Engineer: The target is a type II toxin-antitoxin system HigB family toxin from Sphaerotilaceae: MNVVSQTRLRLFWTTHPTAKGSLANWYRTVSHARWTCFADVRKTYNSADLVGNFVVFNIGDYFRVVVDIAYATRHVYIKHVFTHPEYERWNP

The starting antibody Fv, numbered sequentially along each chain, is: VH: QVQLVQSGAEVKKPGSSVKVSCKASGYTFTRYVINWVRQAPGQGLEWMGWIQAYDGSPYYNPKFKGRVTITADKSTSTAYMELSSLRSEDTAVYYCARGKDYTPLSYWGQGTTVTVSS VL: DIVMTQSPDSLAVSLGERATINCRSSQSLDEDDDTKFLEWYQQKPGQPPKLLIYKASTRASGVPDRFSGSGSGTDFTLTISSLQAEDVAVYYCFHEGVLIDTFGGGTKVEIK

Modelled complex:
Amino acid sequence: MNVVSQTRLRLFWTTHPTAKGSLANWYRTVSHARWTCFADVRKTYNSADLVGNFVVFNIGDYFRVVVDIAYATRHVYIKHVFTHPEYERWNP
Amino acid sequence: QVQLVQSGAEVKKPGSSVKVSCKASGYTFTRYVINWVRQAPGQGLEWMGWIQAYDGSPYYNPKFKGRVTITADKSTSTAYMELSSLRSEDTAVYYCARGKDYTPLSYWGQGTTVTVSS
Amino acid sequence: DIVMTQSPDSLAVSLGERATINCRSSQSLDEDDDTKFLEWYQQKPGQPPKLLIYKASTRASGVPDRFSGSGSGTDFTLTISSLQAEDVAVYYCFHEGVLIDTFGGGTKVEIK
């Protein structure tokens, strides 16, 4: 998949350095993935959720990545990177 | 004060391995990434990889493909870089560095000279 | 993967004159955000590198005002407005990627 807005990952780990390893690994995995539907996403990340039009990934115990996936164009758009408390306050 | 203190100079034969240590002090070791950077004599800087001290997750520059192993020991606040199958081209000064805010390489160790010769 | 290309390889400048160092990335560093992950490092002989500029244009703490960074897209510049004797060093640009971090090849600055 083509992951867009990679700057959101770098900005997040500048203030949350403990997130760098897990977010970098997520980016690598998604960049090599060939997802055509949400079922394919779940084969890679079985805890991934659909929340409205967004896909939400659990990254380690404490972090969440919220994306919009355009399957036809193979794009993954990073919308938010959250700590767990930030995600719980977020309403799409 | 943030300090990164590296192990002493080493002389190695081709085909052997070297393991450089980087002992951190003055901060919570598990909160930050440690980078490794090398510099061959008269050459530029080369990024080798980093390690997330919290969970021990490393990432490597593909240029070193399978020859570099980066580890961290939380109990001693020490990061390690091991380079295997040494060649004369691996003769360099090896640095560890820690980030701050927007910068991955704000605090530097003093460097460790590794000489690979027959 | 992003390649960082510096020019010139070496530069001789008279004391008190302006030195200009260029760095070009193989891809635009502009994104949805204004933040540019582009840094400049100074290295004197026998010393580890020292951070000068981050976010393309922000001086690190304790860095003299004569150092400035600018640029966007693929083209970035480090300027020393009035070269001092202590500024003789090699200067590197650097980009933090998500996976791969990359240095430029370096620019040696000397007194003419």

Analyst: Every structure and every effect on binding here comes from computation, not experiment.

Engineer: The first mutant has VL D32->M, D33->H, E96->I and D101->E. On the target, the original residues respectively hydrogen-bond to S5, touch T7 and L11, bond to W13 and K20, and graze K20. What happens to binding?

Analyst: It likely goes down sharply, so the start remains the running best. No reliable pose emerges. Removing three acids, including the one salt-bridged to target K20, plausibly suits this basic surface poorly.

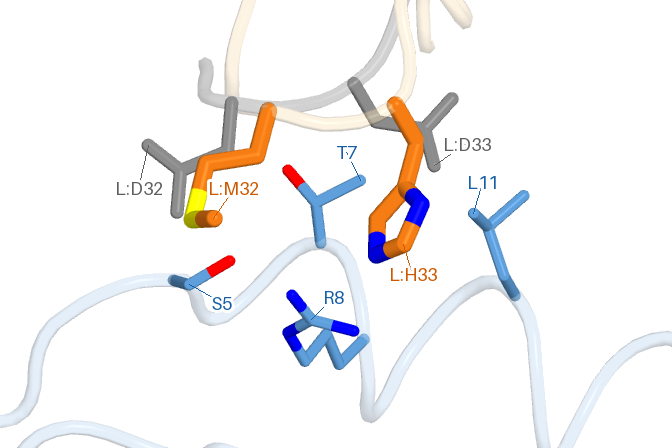
VL D33->H and D32->M near target S5, T7, R8 and L11, with old side chains gray, new ones orange and target residues blue. Dashes in these pictures mark polar contacts in a single prediction; the text goes by what most predictions agree on, which may be fewer bonds.

Engineer: VH R31 grazes target P17 and T18, and VH Y54 rests against T18. Tighter or looser binding after VH R31->W and Y54->V?

Analyst: Much looser, by prediction. The binder cannot be placed with confidence, so contacts don't reveal whether the added bulk, lost charge or lost tyrosine ring matters.

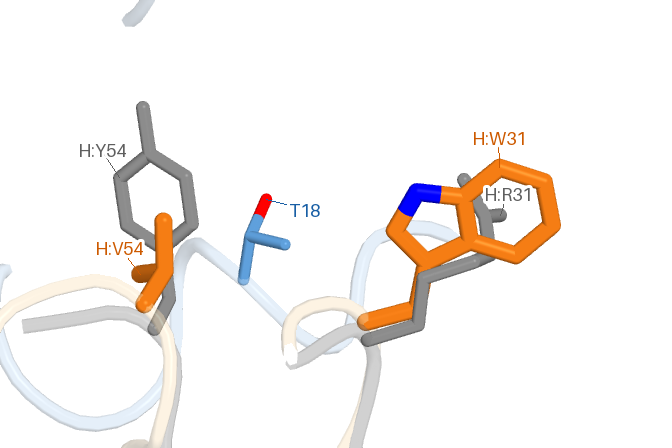
VH R31->W and Y54->V beside target T18.

Engineer: I'm deciding whether to order VH Y54->H and Y102->Q with VL D33->N and F37->L. The old residues respectively contact target T18; L11 and T14; T7 and L11; and R10, L11 and T14. Better or worse than the running best?

Analyst: Worse; predicted binding drops. VL L37 keeps only target R10, while VH H54 and VL N33 make just glancing contact. VH Q102 forms a backbone hydrogen bond to target T14. Despite gains elsewhere, losing aromatic cover over target L11 and T14 may be costly.

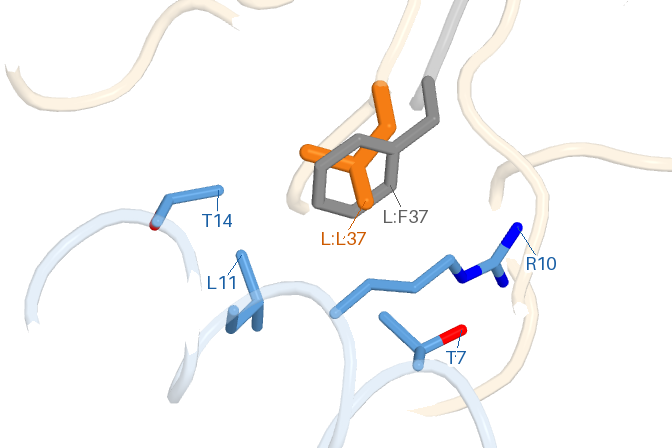
VL F37->L with target T7, R10, L11 and T14.

Engineer: VH D101 grazes target T14, and VL D33 lies against target T7 and L11. Do VH D101->K and VL D33->E make a better or a worse binder?

Analyst: A far better binder in the model, and both swaps carry forward. VH K101 reaches target T15, and VH Y102 gains a backbone hydrogen bond to target T14. VL E33 has no stable contact, and VL E31 loses its salt bridge to target R10. Lysine's longer chain may help seat CDR-H3, though neither swap is isolated.

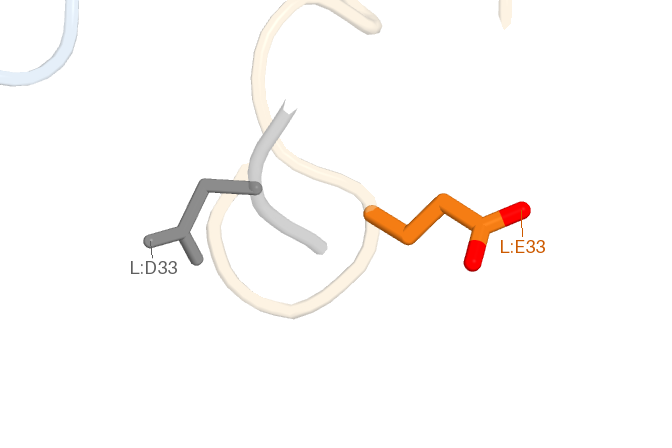
VL D33->E, with the old binder overlaid on the new pose and no target residue near enough to draw.

Engineer: VH Y102 now touches and hydrogen-bonds to target T14, while VL D32 has no lasting partner. What happens to binding with VH Y102->W and VL D32->E?

Analyst: It likely goes down. The tryptophan covers target T14 and T15, and the glutamate bonds to target S5 and R8. However, VH W50 loses target K20, and VH Q52 and Y54 lose their packing against target T18. The larger residues may shift CDR-H2 out of place.

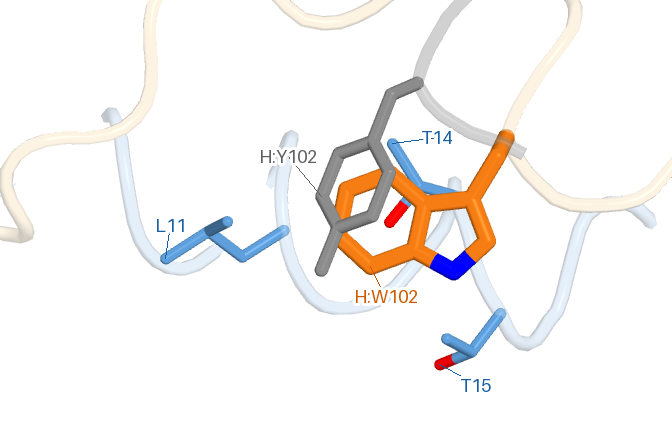
VH Y102->W with target L11, T14 and T15.

Engineer: VH Y59 grazes target R28, and VL G97 grazes target R10 and W13. VL V98 nestles among target Q6, L9, W13 and Y27, while VL L99 meets target A24, Y27 and R28. Tighter or looser after VH Y59->L with VL G97->L, V98->P and L99->I?

Analyst: Far looser is the prediction, with no dependable pose. Replacing flexible glycine and adding rigid proline could distort CDR-L3 where it meets the target's helices.

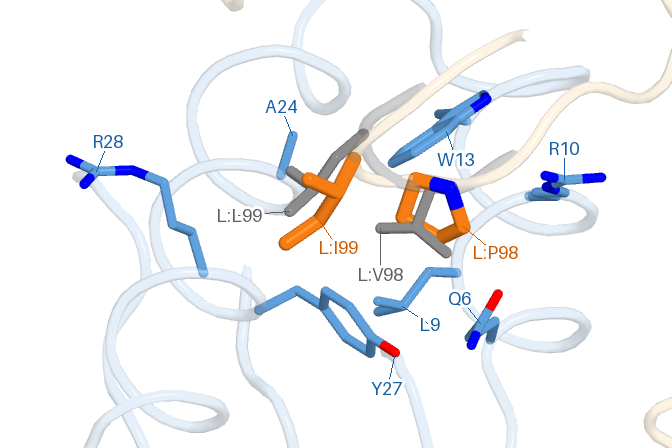
VL V98->P and L99->I near target W13, A24, Y27 and R28.

Engineer: VH R31 skims target P17 and T18, and VH Q52 hydrogen-bonds to the target backbone at T18, K20 and G21. VH K101 touches target T15, and VL E33 is free. Would VH R31->D, Q52->D and K101->Y with VL E33->D bind better or worse?

Analyst: Much worse; expected binding drops, and the pose is uncertain. An aspartate at VH 52 might face backbone carbonyls unfavorably, but both previously retained swaps are also replaced.

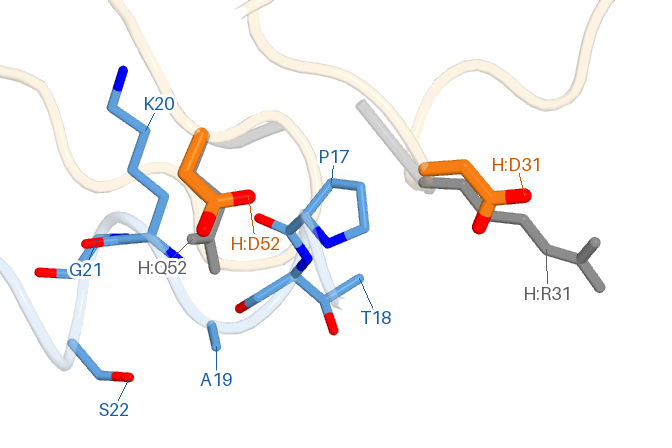
VH Q52->D and R31->D, overlaid on the earlier design's pose, near target P17 through S22.

Engineer: VH W50 covers target K20, G21 and A24, and VH S57 skims G21. VL V98 and L99 flank target Y27. Do VH W50->F and S57->N with VL V98->L and L99->K make a better or a worse binder?

Analyst: A far worse one, as modelled. VL L98 adds target R10, but VH F50 loses target A24, VH N57 has no stable partner, and VL K99 only brushes target Y27 and H32. Less hydrophobic cover around target A24, and a positive charge near target R28, are plausible causes.

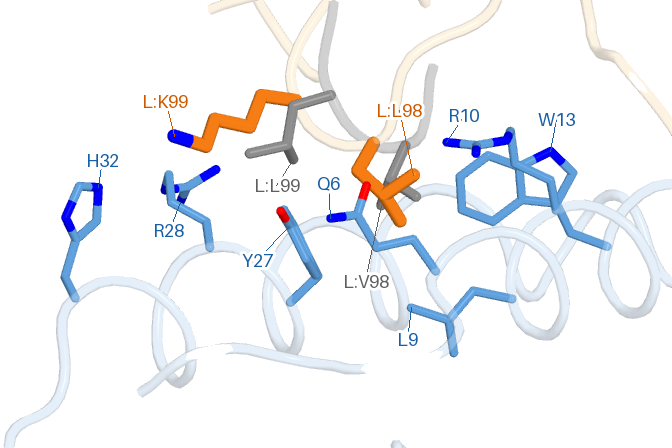
VL V98->L and L99->K with target W13, Y27, R28 and H32.

Engineer: VH Y32 rests on target P17, VH V33 meets target K20, VL D32 is free, and VL V98 sits by target L9 and W13. What happens with VH Y32->L and V33->I plus VL D32->N and V98->A?

Analyst: Binding likely falls steeply. VH I33 keeps target K20 and VL N32 stays free, but VH L32 leaves target P17. VL A98 retains only target Q6 and Y27, so alanine is probably too small for that hydrophobic site.

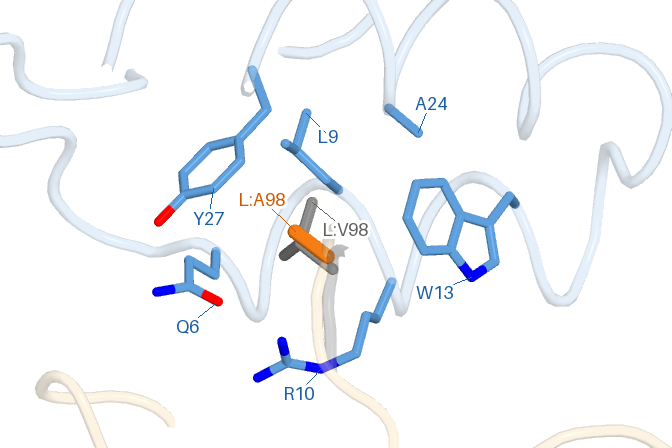
VL V98->A among target Q6, L9, W13 and Y27.

Engineer: VH Q52 bonds to the target backbone. VL E96 hydrogen-bonds to target R10 and W13 and forms a salt bridge with K20. Tighter or looser after VH Q52->D and VL E96->N?

Analyst: Much looser in the prediction, without a trustworthy pose. Neutral asparagine cannot replace that salt bridge, although the aspartate could also contribute.

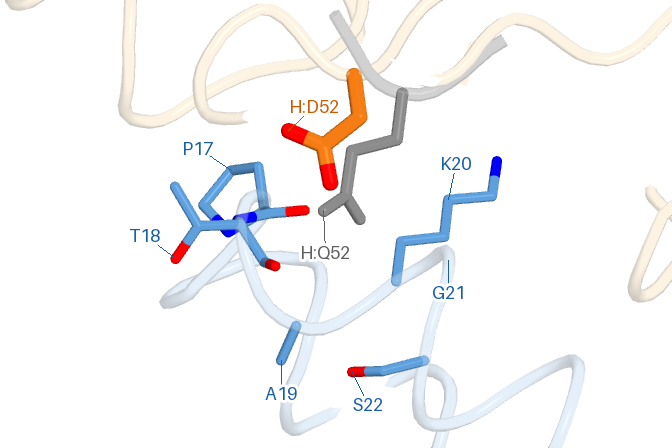
VH Q52->D beside target T18, K20 and G21.

Engineer: I'm weighing VH K101->N with VL V98->M. The lysine touches target T15, and the valine target Q6, L9, W13 and Y27. Better or worse than the running best?

Analyst: Worse; computed binding drops. Both keep those partners, and methionine adds target R10. Packing against target T18 passes from VH Q52 and Y54 to VH R31 and Y32, suggesting that the binder settles differently.

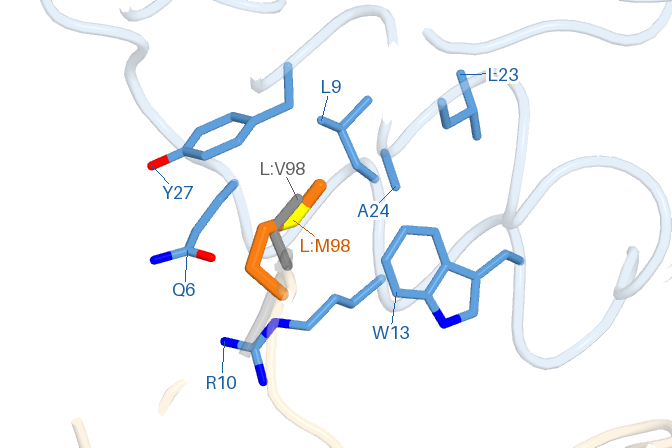
VL V98->M among target L9, R10, W13 and Y27.

Engineer: VH Q52 bonds to target T18, K20 and G21, and VL E31 lies along target S5, Q6 and T7. Do VH Q52->N and VL E31->D make a better or a worse binder?

Analyst: A far worse predicted binder. VH N52 bonds only to target T18, and VL D31 bonds to target S5 and T7 but loses Q6. Together, the shorter polar groups may shift the fit, since VH Y102 also loses its hydrogen bond to target T14.

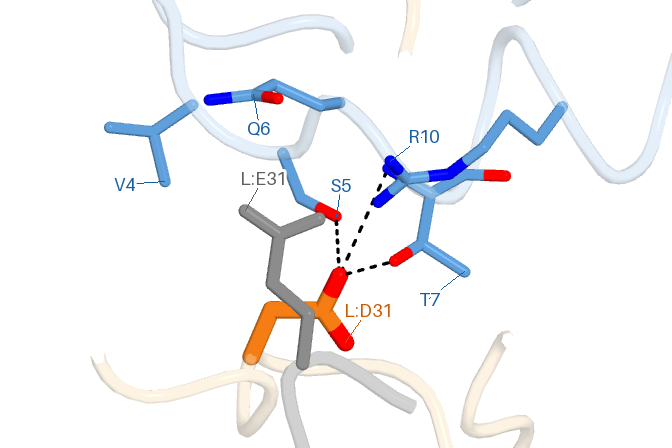
VL E31->D with target S5, Q6, T7 and R10.

Engineer: VH Q52 still has those backbone bonds, and VL T35 touches target L11. What happens with VH Q52->A and VL T35->V?

Analyst: Binding likely goes up, making this the running best. VH A52 only skims target G21, which VH S57 now presses against, so glutamine's bonds appear dispensable. VL V35 keeps target L11 and may suit that nonpolar partner better. Either swap could be responsible.

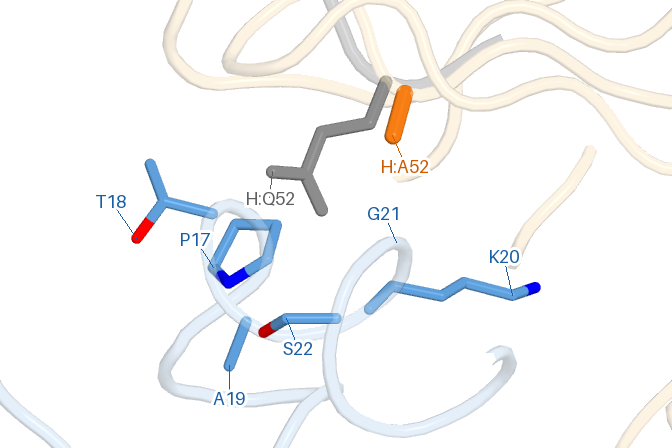
VH Q52->A near target T18, K20 and G21.

Engineer: VH Y32 contacts target P17, and VL F37 target R10 and L11. VL E96 bonds to target R10, W13 and K20, and VL G97 skims the first two. Tighter or looser after VH Y32->E with VL F37->I, E96->Q and G97->R?

Analyst: Far looser, as computed. VH E32 keeps target P17, but VL I37 and R97 make only faint contact. VL Q96 loses target W13 and K20, again suggesting that the acid matters.

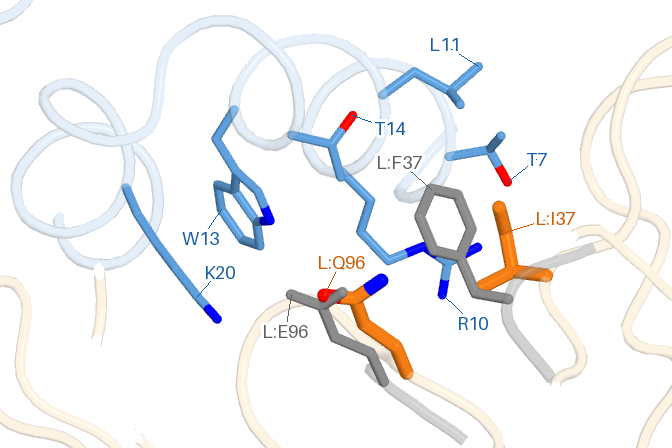
VL E96->Q and F37->I with target R10, L11, W13 and K20.

Engineer: VL E96 holds target W13 and K20, while VL D101 grazes K20. If I order VL E96->D with D101->E, is it better or worse?

Analyst: Worse; predicted binding drops. VL D96 keeps only the backbone hydrogen bond to target R10. VL E101 takes over the salt bridge to target K20, but the bond to target W13 is gone. Reach seems to matter alongside charge.

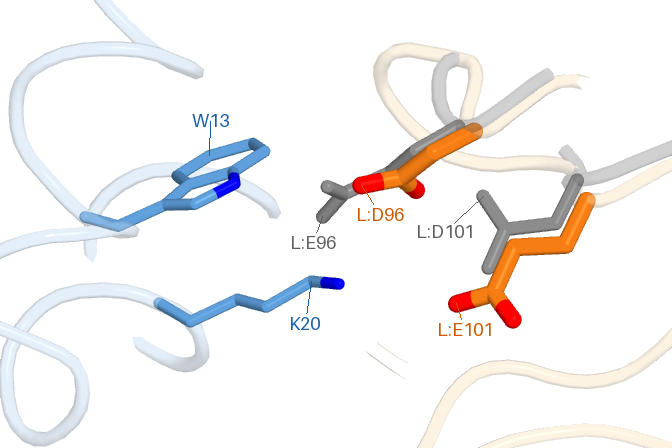
VL E96->D and D101->E beside target W13 and K20.

Engineer: Consider VH Y32->D and Y102->R with VL F37->W and V98->K. The old residues respectively touch target P17; T14; R10 and L11; and Q6, R10, W13 and Y27. A better or a worse binder?

Analyst: A much worse one is expected, with no credible pose. Putting charges at three packing positions is a plausible cause.

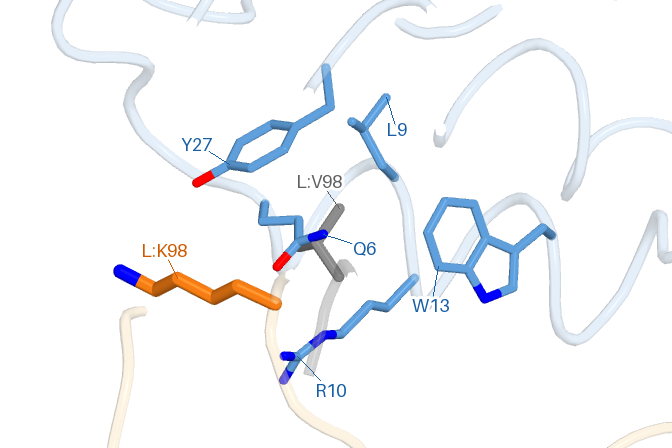
VL V98->K near target Q6, R10, W13 and Y27.

Engineer: VH P58 and VL I100 have no lasting contacts, and VH K100 skims target T14. VL E31 bonds to target S5, Q6, T7 and R10. What happens with VH P58->Y and K100->Y plus VL E31->D and I100->E?

Analyst: Binding likely goes up, and all four swaps are kept. VL D31 holds only target T7, and the other three have no stable partners. VH D55 gains a bond to target S22's backbone, and VL E33 and F37 reach target R8 and T7, respectively, while CDR-H3 loses contacts. These changes don't clearly explain the gain. VL E31->D also appears in a far worse mutant, so its companions matter.

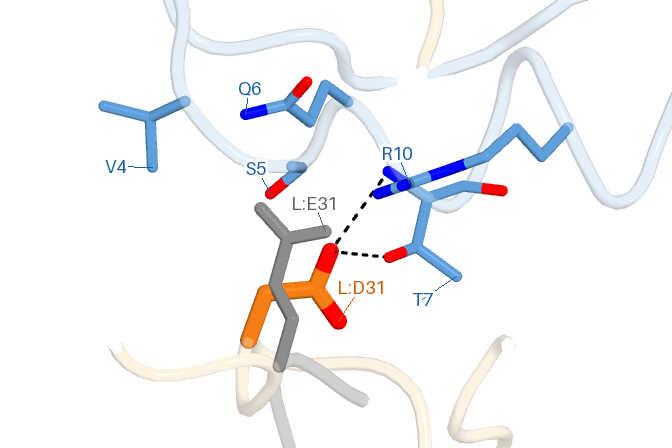
VL E31->D near target S5, Q6, T7 and R10.

Engineer: Which design is best overall?

Analyst: That last mutant, predicted to bind far better than the start, with a confidently modelled interface: VH: QVQLVQSGAEVKKPGSSVKVSCKASGYTFTRYVINWVRQAPGQGLEWMGWIAAYDGSYYYNPKFKGRVTITADKSTSTAYMELSSLRSEDTAVYYCARGYKYTPLSYWGQGTTVTVSS VL: DIVMTQSPDSLAVSLGERATINCRSSQSLDDDEDVKFLEWYQQKPGQPPKLLIYKASTRASGVPDRFSGSGSGTDFTLTISSLQAEDVAVYYCFHEGVLEDTFGGGTKVEIK

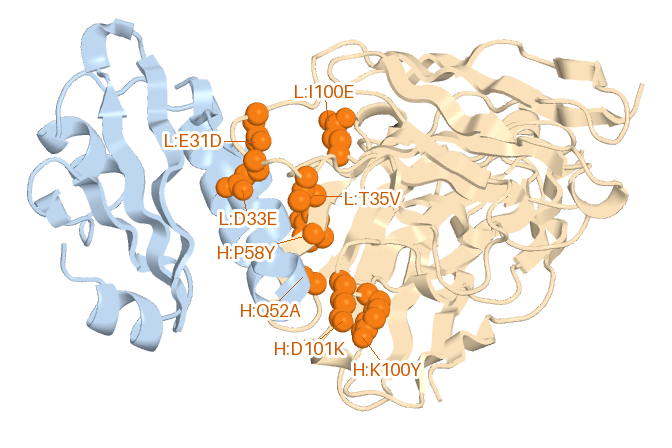
The whole final complex, with the target pale blue, the binder pale orange and side chains that differ from the start as orange spheres.

Engineer: What does this target want from a binder?

Analyst: The predictions favor glutamate at VL 96, reaching target W13 and K20, with valine at VL 98 and leucine at VL 99 against the helical patch around target Y27. They favor CDR-L1 acids near target S5, T7 and R8, and nonpolar VL V35 and F37 over target L11. In VH, they favor aromatic Y32, W50, Y54 and Y102 against target P17, K20, T18 and T14, respectively, and accept a small alanine at 52.

Because the swaps come in groups, the cautions are inferences: avoid shortening or neutralizing VL E96, resizing VL V98, placing aspartate or asparagine at VH 52, or putting charges in place of the hydrophobic contacts.